Scientist: Our target is the asymmetrical bis(5'-nucleosyl)-tetraphosphatase: MRSEKCCGGVIFIKEGNQIKYLIIKNKIGGHWDFPKGHVEKGETEEKTAQREIREEVGLKVHFISGFKESISYIDHINKVQKTVVFFVGEAVSSKVEYIFDEVEDHLWLDYDNAVKKLTYENARAVLKKASIFLSNPT

The starting design is a 75-residue minibinder: SKEKLEELKEQWRELMEEYDEFSRNYKRLWRKAGGKSEKVQELFKEGSKPFYARFKELQEKILEEAARVAEEEKQ

Predicted starting complex, target first:
């Protein structure tokens, strides 16, 4: 069975004492998720995530050391094992720019609303872990 | 039928492969231009429109057929 690897990020901004997370709506399939995409040959996981975030939402993000969460599942439609690696990072600016016409919409949401908005349970689980991580100051 | 649903999912898979190749080629061109070429971005936008239309149409067929399969399983 083939395997595919994607990398992405749980992107946040700070508005006063509140953290808001970036959730995007993809044109293909119409689901709400985090920015992510396929690893390219010779690319590290972190560089993949930075590139995909830039290409999908036009953001520069400072990843926070110590957070790296993976989702693994079998995609029965494509007959592949998928692994998605997520980092967590603070956006330098909240101004989203759709570099390519792949993202239909986006929202900056607090935790509770982001959980409700995400389409897939595994993405909600990643968000919970990121929220807990960010609540533990280092 | 389950056979029809699987055929539609295969068509989705093939379309996704076509799209991924299209997308990768344009993103490589954009990166080679220093991540600054509005022309490459516009060409991507125009070339991607037919893909999005095809994905939407196929998604509708898959949802309809999945509903038919679910109804057959109640019987």
């Amino acid at each position: 069975m083939r395997s595919e690897k994607c990398c992405g990020g749980v992107i946040f901004i700070k508005e006063g004492n509140q953290i808001k997370y970036l959730i995007i709506k993809n044109k293909i399939g119409g689901h709400w998720d985090f920015p992510k995409g396929h690893v390219e040959k010779g690319e590290t996981e972190e560089k993949t995530a930075q590139r995909e975030i830039r290409e999908e939402v036009g953001l520069k993000v400072h990843f926070i050391s110590g957070f790296k969460e993976s989702i693994s599942y079998i995609d029965h439609i494509n007959k592949v094992q998928k692994t998605v690696v997520f980092f967590v990072g603070e956006a330098v600016s909240s101004k989203v720019e759709y570099i390519f016409d792949e993202v239909e919409d986006h929202l900056w949401l607090d935790y509770d609303n982001a959980v409700k908005k995400l389409t897939y349970e595994n993405a909600r689980a990643v968000l919970k872990k990121a929220s807990i991580f960010l609540s533990n100051p280092t | 039928s389950k056979e029809k649903l699987e055929e539609l999912k295969e068509q989705w898979r093939e379309l996704m492969e076509e799209y991924d190749e299209f997308s990768r080629n344009y993103k490589r061109l954009w990166r080679k231009a220093g991540g600054k070429s509005e022309k490459v971005q516009e060409l991507f936008k125009e070339g991607s429109k037919p893909f999005y239309a095809r994905f939407k149409e196929l998604q509708e067929k898959i949802l309809e057929e999945a509903a038919r399969v679910a109804e057959e399983e109640k019987q």

Where do they meet?

Colleague: Two binder helices lie mostly against target loops. The binder's W12, Y19, Y52 and F55 gather around target I28, while its K27, W30 and F44 touch target F100. Binder K27 forms a salt bridge with target E102, and binder R31 pairs with target E40 and E55. All structures and binding outcomes here are computed, not measured.

Scientist: In the first trial, would S23L/Y52F tighten or loosen the grip on the target?

Colleague: Loosen it, by prediction. Both mutations remove a hydroxyl, costing hydrogen bonds to target E102 and the D101 backbone. The leucine rests against target F100 and E102, and binder Y19 also loses its bond to E102. The start remains our working design.

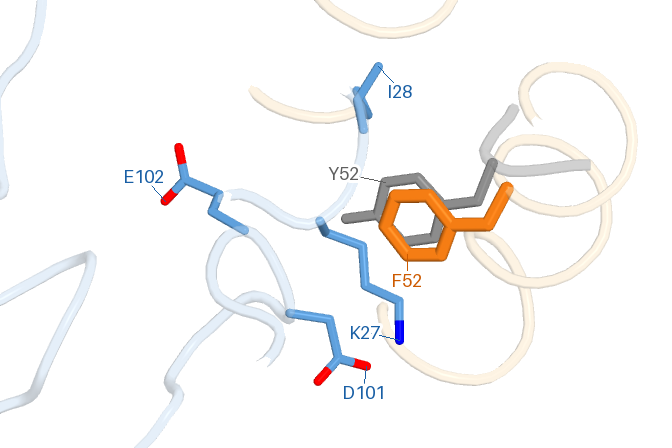
Y52F is shown with the old side chain gray, the new one orange, and target K27, I28, D101 and E102 blue. Dashes in these pictures mark polar contacts in a single prediction; a bond that most other predictions lack is treated as absent in the text.

Scientist: In what direction, if any, would R13K/Q41Y/F55W move binding?

Colleague: Sharply downward, in the model. The lysine and tyrosine lose their predecessors' hydrogen bonds to the target backbone at I77 and I99. The larger tryptophan reaches target G29 as well as I28, which apparently doesn't compensate.

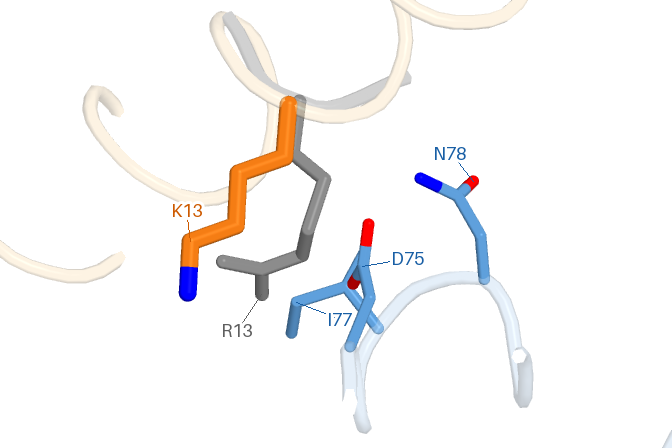
R13K is shown near target D75, I77 and N78, with the old binder laid onto the new pose.

Scientist: What happens to binding if we go with M16L/G34D/Q41Y?

Colleague: Predicted binding gets weaker. Binder positions 16 and 34 have little contact before or after. This time the tyrosine keeps the backbone bond to target I99, but leans on F100 instead of I99. Binder K9, R13 and K45 lose some packing, which may contribute.

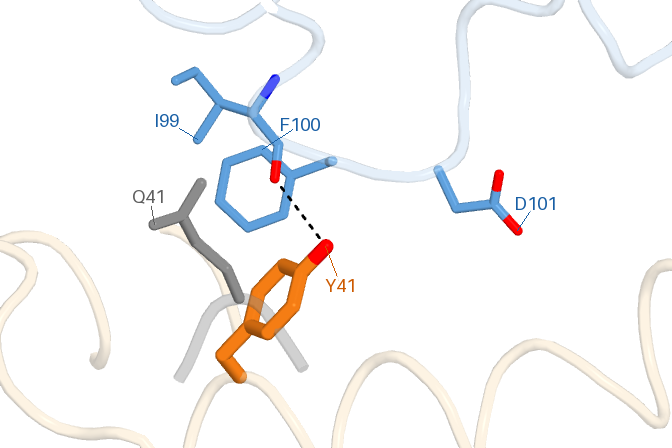
Q41Y is shown beside target I99, F100 and D101.

Scientist: Should Q41A/F44P/Y52K go into the affinity-maturation round?

Colleague: No; it is predicted to undermine binding badly. No reliable pose emerges, so the new contacts are unknown. The old residues all touch the target's I99 to E102 loop, and proline could also distort the second helix.

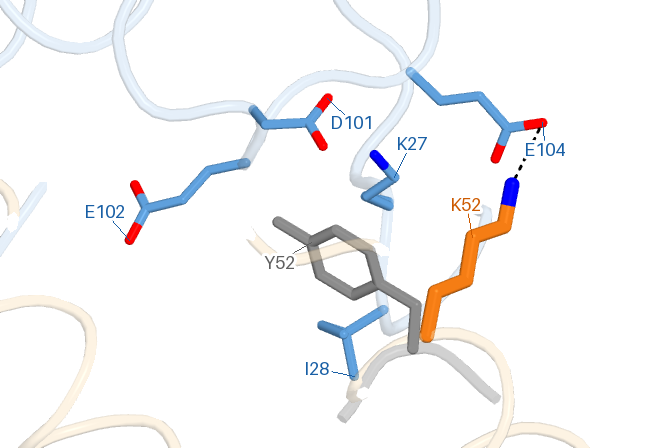
Y52K is shown with target K27, I28, D101 and E102.

Scientist: Would R13N/E17D tighten or loosen the grip?

Colleague: Neither, the model suggests, so the working design stays. The asparagine trades arginine's bond to the target I77 backbone for one to D75, and avoids the like charge of target K79. The aspartate sits near acidic target E4. These effects may cancel.

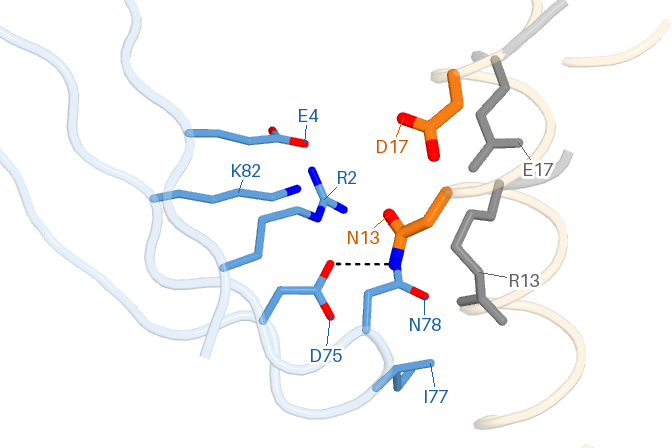
R13N/E17D is shown with target R2, E4, D75, I77 and N78.

Scientist: Which way, if any, would F44L/Y52D move binding?

Colleague: Downward, by prediction, and the pose shifts. The leucine keeps target F100 but lets go of D101 and E102. The aspartate only grazes target K27, abandoning tyrosine's contacts with I28 and D101. Smaller side chains probably cover these loops less well.

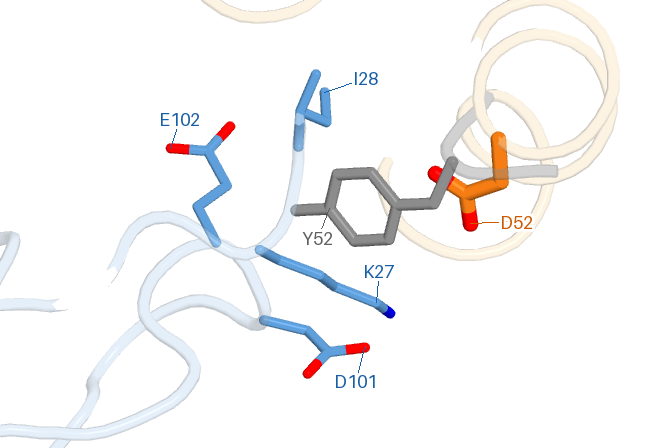
Y52D is shown near target K27, I28, D101 and E102.

Scientist: What happens with E17M/K45R?

Colleague: Nothing really; computed binding is roughly unchanged, and we carry neither forward. Binder position 17 stays out of contact. The arginine still touches target D101 and adds a bond to the I99 backbone, while binder K9 leaves target I77. An extra hydrogen bond doesn't guarantee a gain.

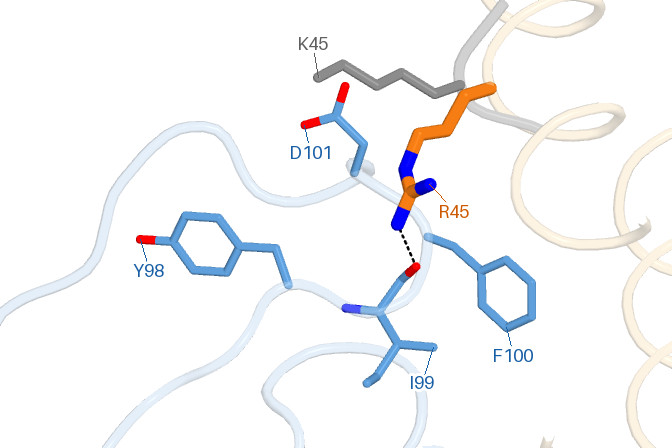
K45R is shown beside target Y98, I99, F100 and D101.

Scientist: Should S23A/F55P go into affinity maturation?

Colleague: No; modelled binding is far weaker, with no dependable pose. Alanine cannot make serine's bond to target E102. Proline removes a ring from target I28 and, lacking a backbone NH, may disrupt the helix.

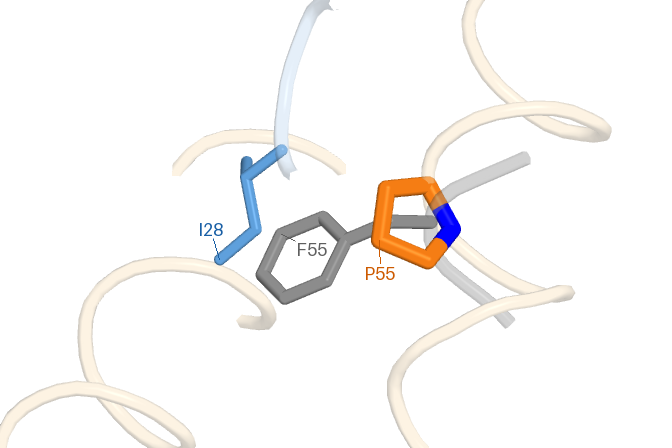
F55P is shown near target I28, with the variant laid onto the earlier design's pose.

Scientist: Would E17Q/K27Q tighten or loosen the hold?

Colleague: Loosen it, according to the prediction. Binder position 17 still makes no lasting contact. Binder Q27 stays against target F100, but the salt bridge to E102 becomes a neutral hydrogen bond, and binder S23 loses its bond there. That suggests the positive charge matters.

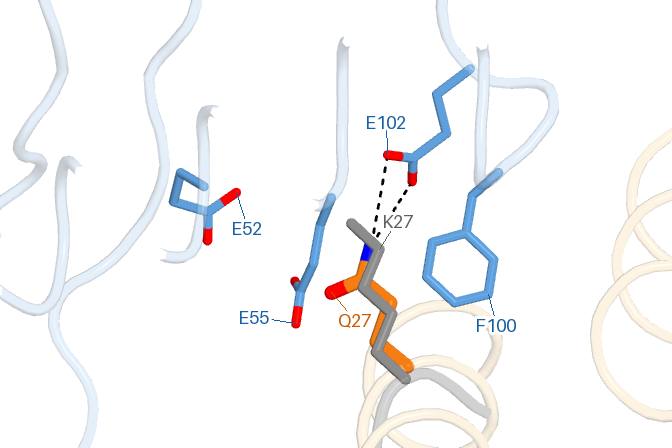
K27Q is shown with target E52, E55, F100 and E102.

Scientist: In what direction would S23D/F55H move binding, if at all?

Colleague: Steeply downward in the model, which cannot place the binder reliably. An aspartate where serine bonds to target E102 may repel that glutamate, and histidine is a more polar partner than phenylalanine for target I28.

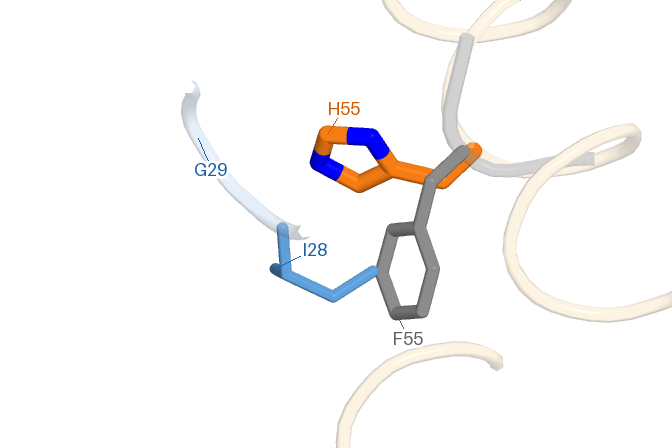
F55H is shown beside target I28 and G29.

Scientist: What happens if we go with E17K/F44M/F55L?

Colleague: Expected binding is about the same, so the working design stands. The lysine makes no steady contact. The methionine retains target F100 and E102, though not D101, and the leucine retains I28. Nonaromatic hydrophobic residues seem tolerable here, although a new salt bridge from binder E6 to target K79 could mask a cost.

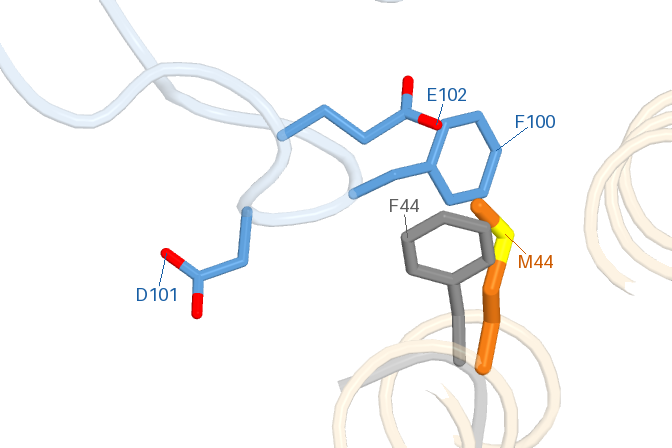
F44M is shown with target F100, D101 and E102.

Scientist: Does R13K/K27E belong in the maturation round?

Colleague: No; it is predicted to weaken binding greatly, and leaves no trustworthy pose. Reversing binder K27's charge would turn attraction to target E102 into repulsion. The R13K mutation may also forfeit the backbone bond to target I77.

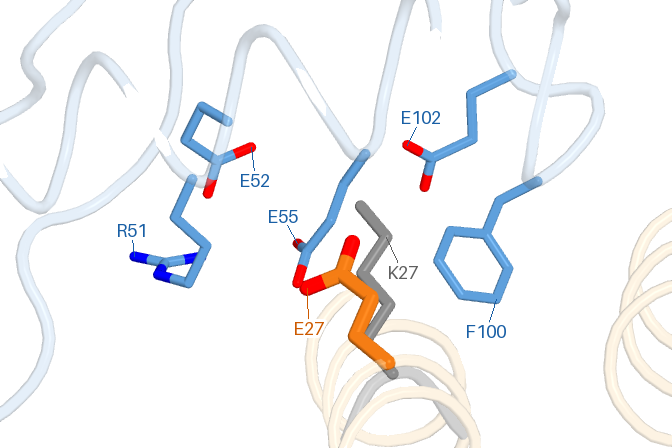
K27E is shown near target R51, E52, E55, F100 and E102.

Scientist: Would F51L/Y52F tighten or loosen the grip?

Colleague: Tighten it, by prediction, and this becomes the working design. Binder F52 keeps target K27 and I28, and exchanges D101, hydrogen bond included, for packing against E102. Binder position 51 has no steady contact either way, and binder S23 loses its bond to target E102. The contacts don't clearly explain the gain. Since Y52F fares worse alongside S23L, its partner mutation seems to matter.

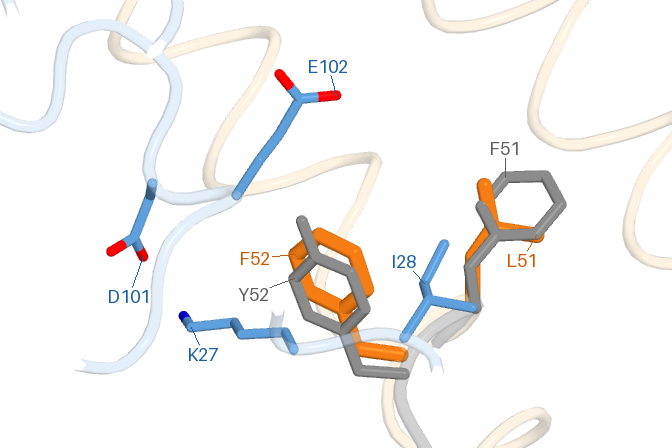
F51L/Y52F is shown with target K27, I28, D101 and E102.

Scientist: From there, which way would Y19F/R31Y/F44L move binding?

Colleague: Far downward, in the prediction. Binder F19 cannot hydrogen-bond to target E102, and binder L44 swaps target E102 for D101. The new tyrosine replaces arginine's salt bridges to target E40 and E55 with a hydrogen bond to E55. Salt bridges gained elsewhere apparently don't make up for this.

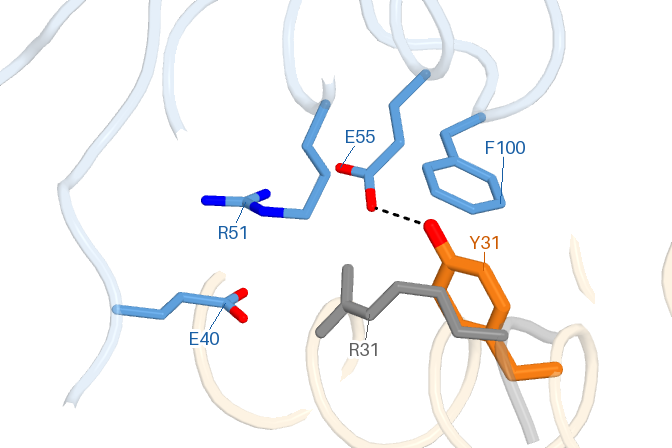
R31Y is shown beside target E40, R51, E55 and F100.

Scientist: What happens to binding with R13N/S23F?

Colleague: It gets much weaker in the model. The asparagine keeps target N78 but loses I77 and K79. The phenylalanine presses against target F100 and E102, while binder Y19, K27 and F44 lose interactions with E102. As with S23L, binder K27 picks up target E52, so bulk here may crowd its neighbours out of place.

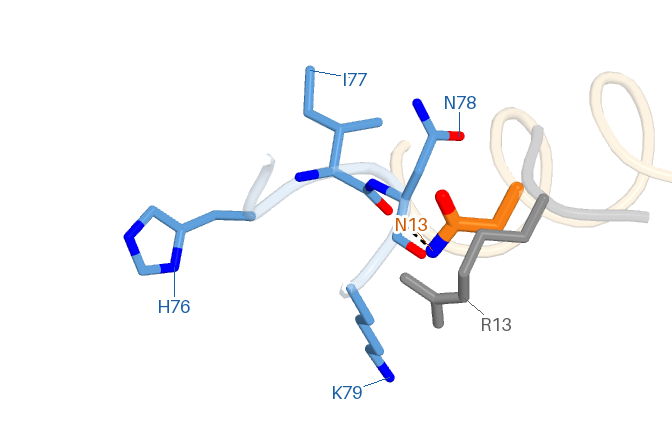
R13N is shown with target H76, I77, N78 and K79.

Scientist: Should K27Y/R31E/Q41S go into the maturation round?

Colleague: No; predicted binding falls heavily, and the pose is uncertain. These mutations remove the positive partners of target E40, E55 and E102, and put an acid in their midst. Serine may also be too short to reach the target I99 backbone.

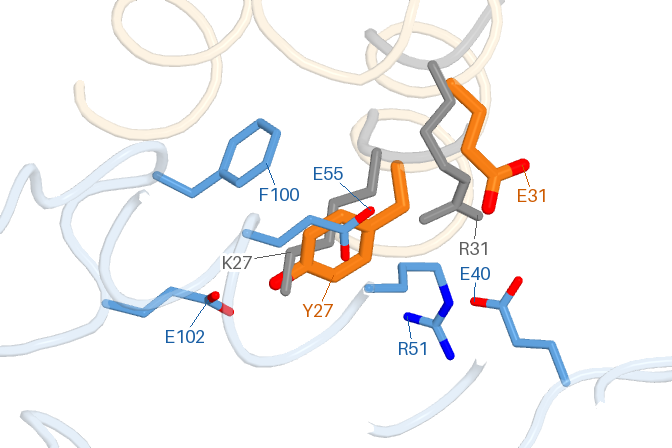
K27Y/R31E is shown near target E40, E55, F100 and E102, with the variant laid onto the earlier design's pose.

Scientist: Would E14D/E18K/E38K tighten or loosen the hold?

Colleague: Tighten it, the model says, and all three join the working design. Direct contacts explain little: none of the old glutamates touches the target steadily, and afterwards binder K38 merely brushes target E97. A more positive binder may suit this acidic site, but no mutation can be credited alone.

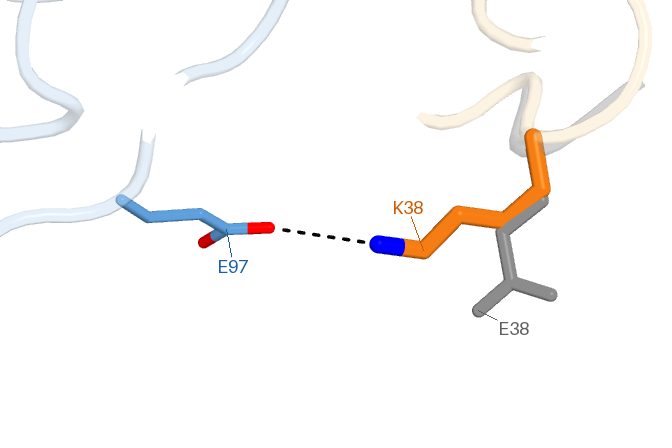
E38K is shown near target E97.

Scientist: In what direction, if any, would R13D/K27N move binding?

Colleague: Strongly downward, by prediction, without a credible pose. Aspartate probably cannot match arginine's reach along target I77, N78 and K79, and asparagine cannot form lysine's salt bridge with target E102. We keep the working design.

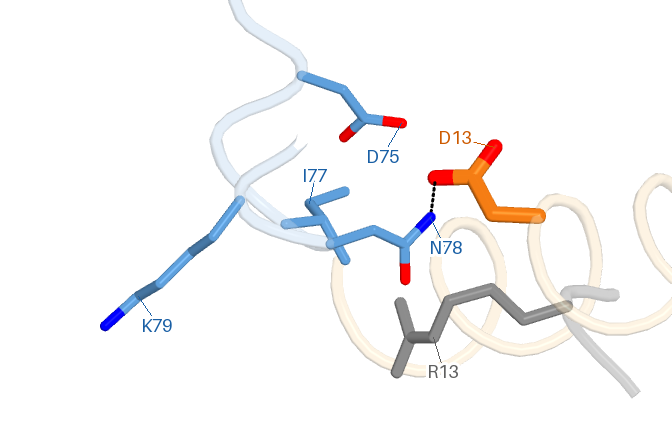
R13D is shown with target D75, I77, N78 and K79.

Scientist: Which design comes out best overall?

Colleague: The one carrying E14D/E18K/E38K/F51L/Y52F, which has a confidently modelled interface and is predicted to bind better than the start: SKEKLEELKEQWRDLMEKYDEFSRNYKRLWRKAGGKSKKVQELFKEGSKPLFARFKELQEKILEEAARVAEEEKQ

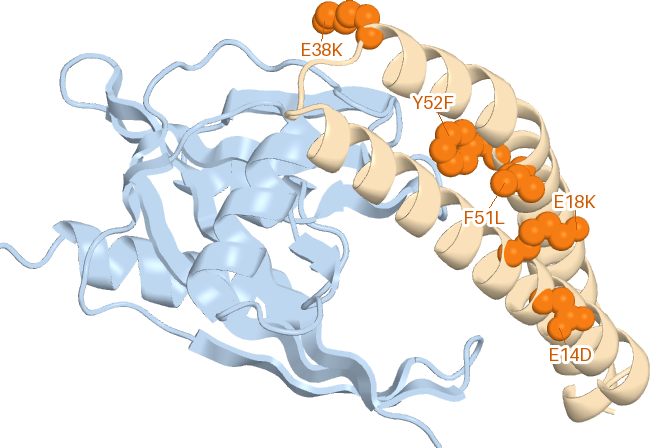
The whole final complex is shown with the target pale blue, the binder pale orange, and side chains that differ from the start as orange spheres.

Scientist: So what does this target want from a binder?

Colleague: The predictions favor hydrophobic cover over two patches. Binder W12, Y19, F52 and F55 surround target I28, while binder W30 and F44 cover target F100. Methionine at binder position 44 and leucine at 55 appear tolerable, at least in one combination.

They also favor positive side chains facing the target's acids: binder K27 for E102, and binder R31 for E40 and E55. Binder Y19 offers its hydroxyl to target E102, and the binder's long polar R13, Q41 and Q59 reach the target backbone at I77, I99 and G29. Positions outside the contact surface deserve attention too, including swaps from acid to lysine.

Because the mutations come in groups, the cautions are inferences. The predictions favor keeping binder position 23 a serine rather than anything bulky or acidic. They disfavor tyrosine at binder position 41, a charge at 52, proline in the second helix, and losing the positive charge at 27 or 31.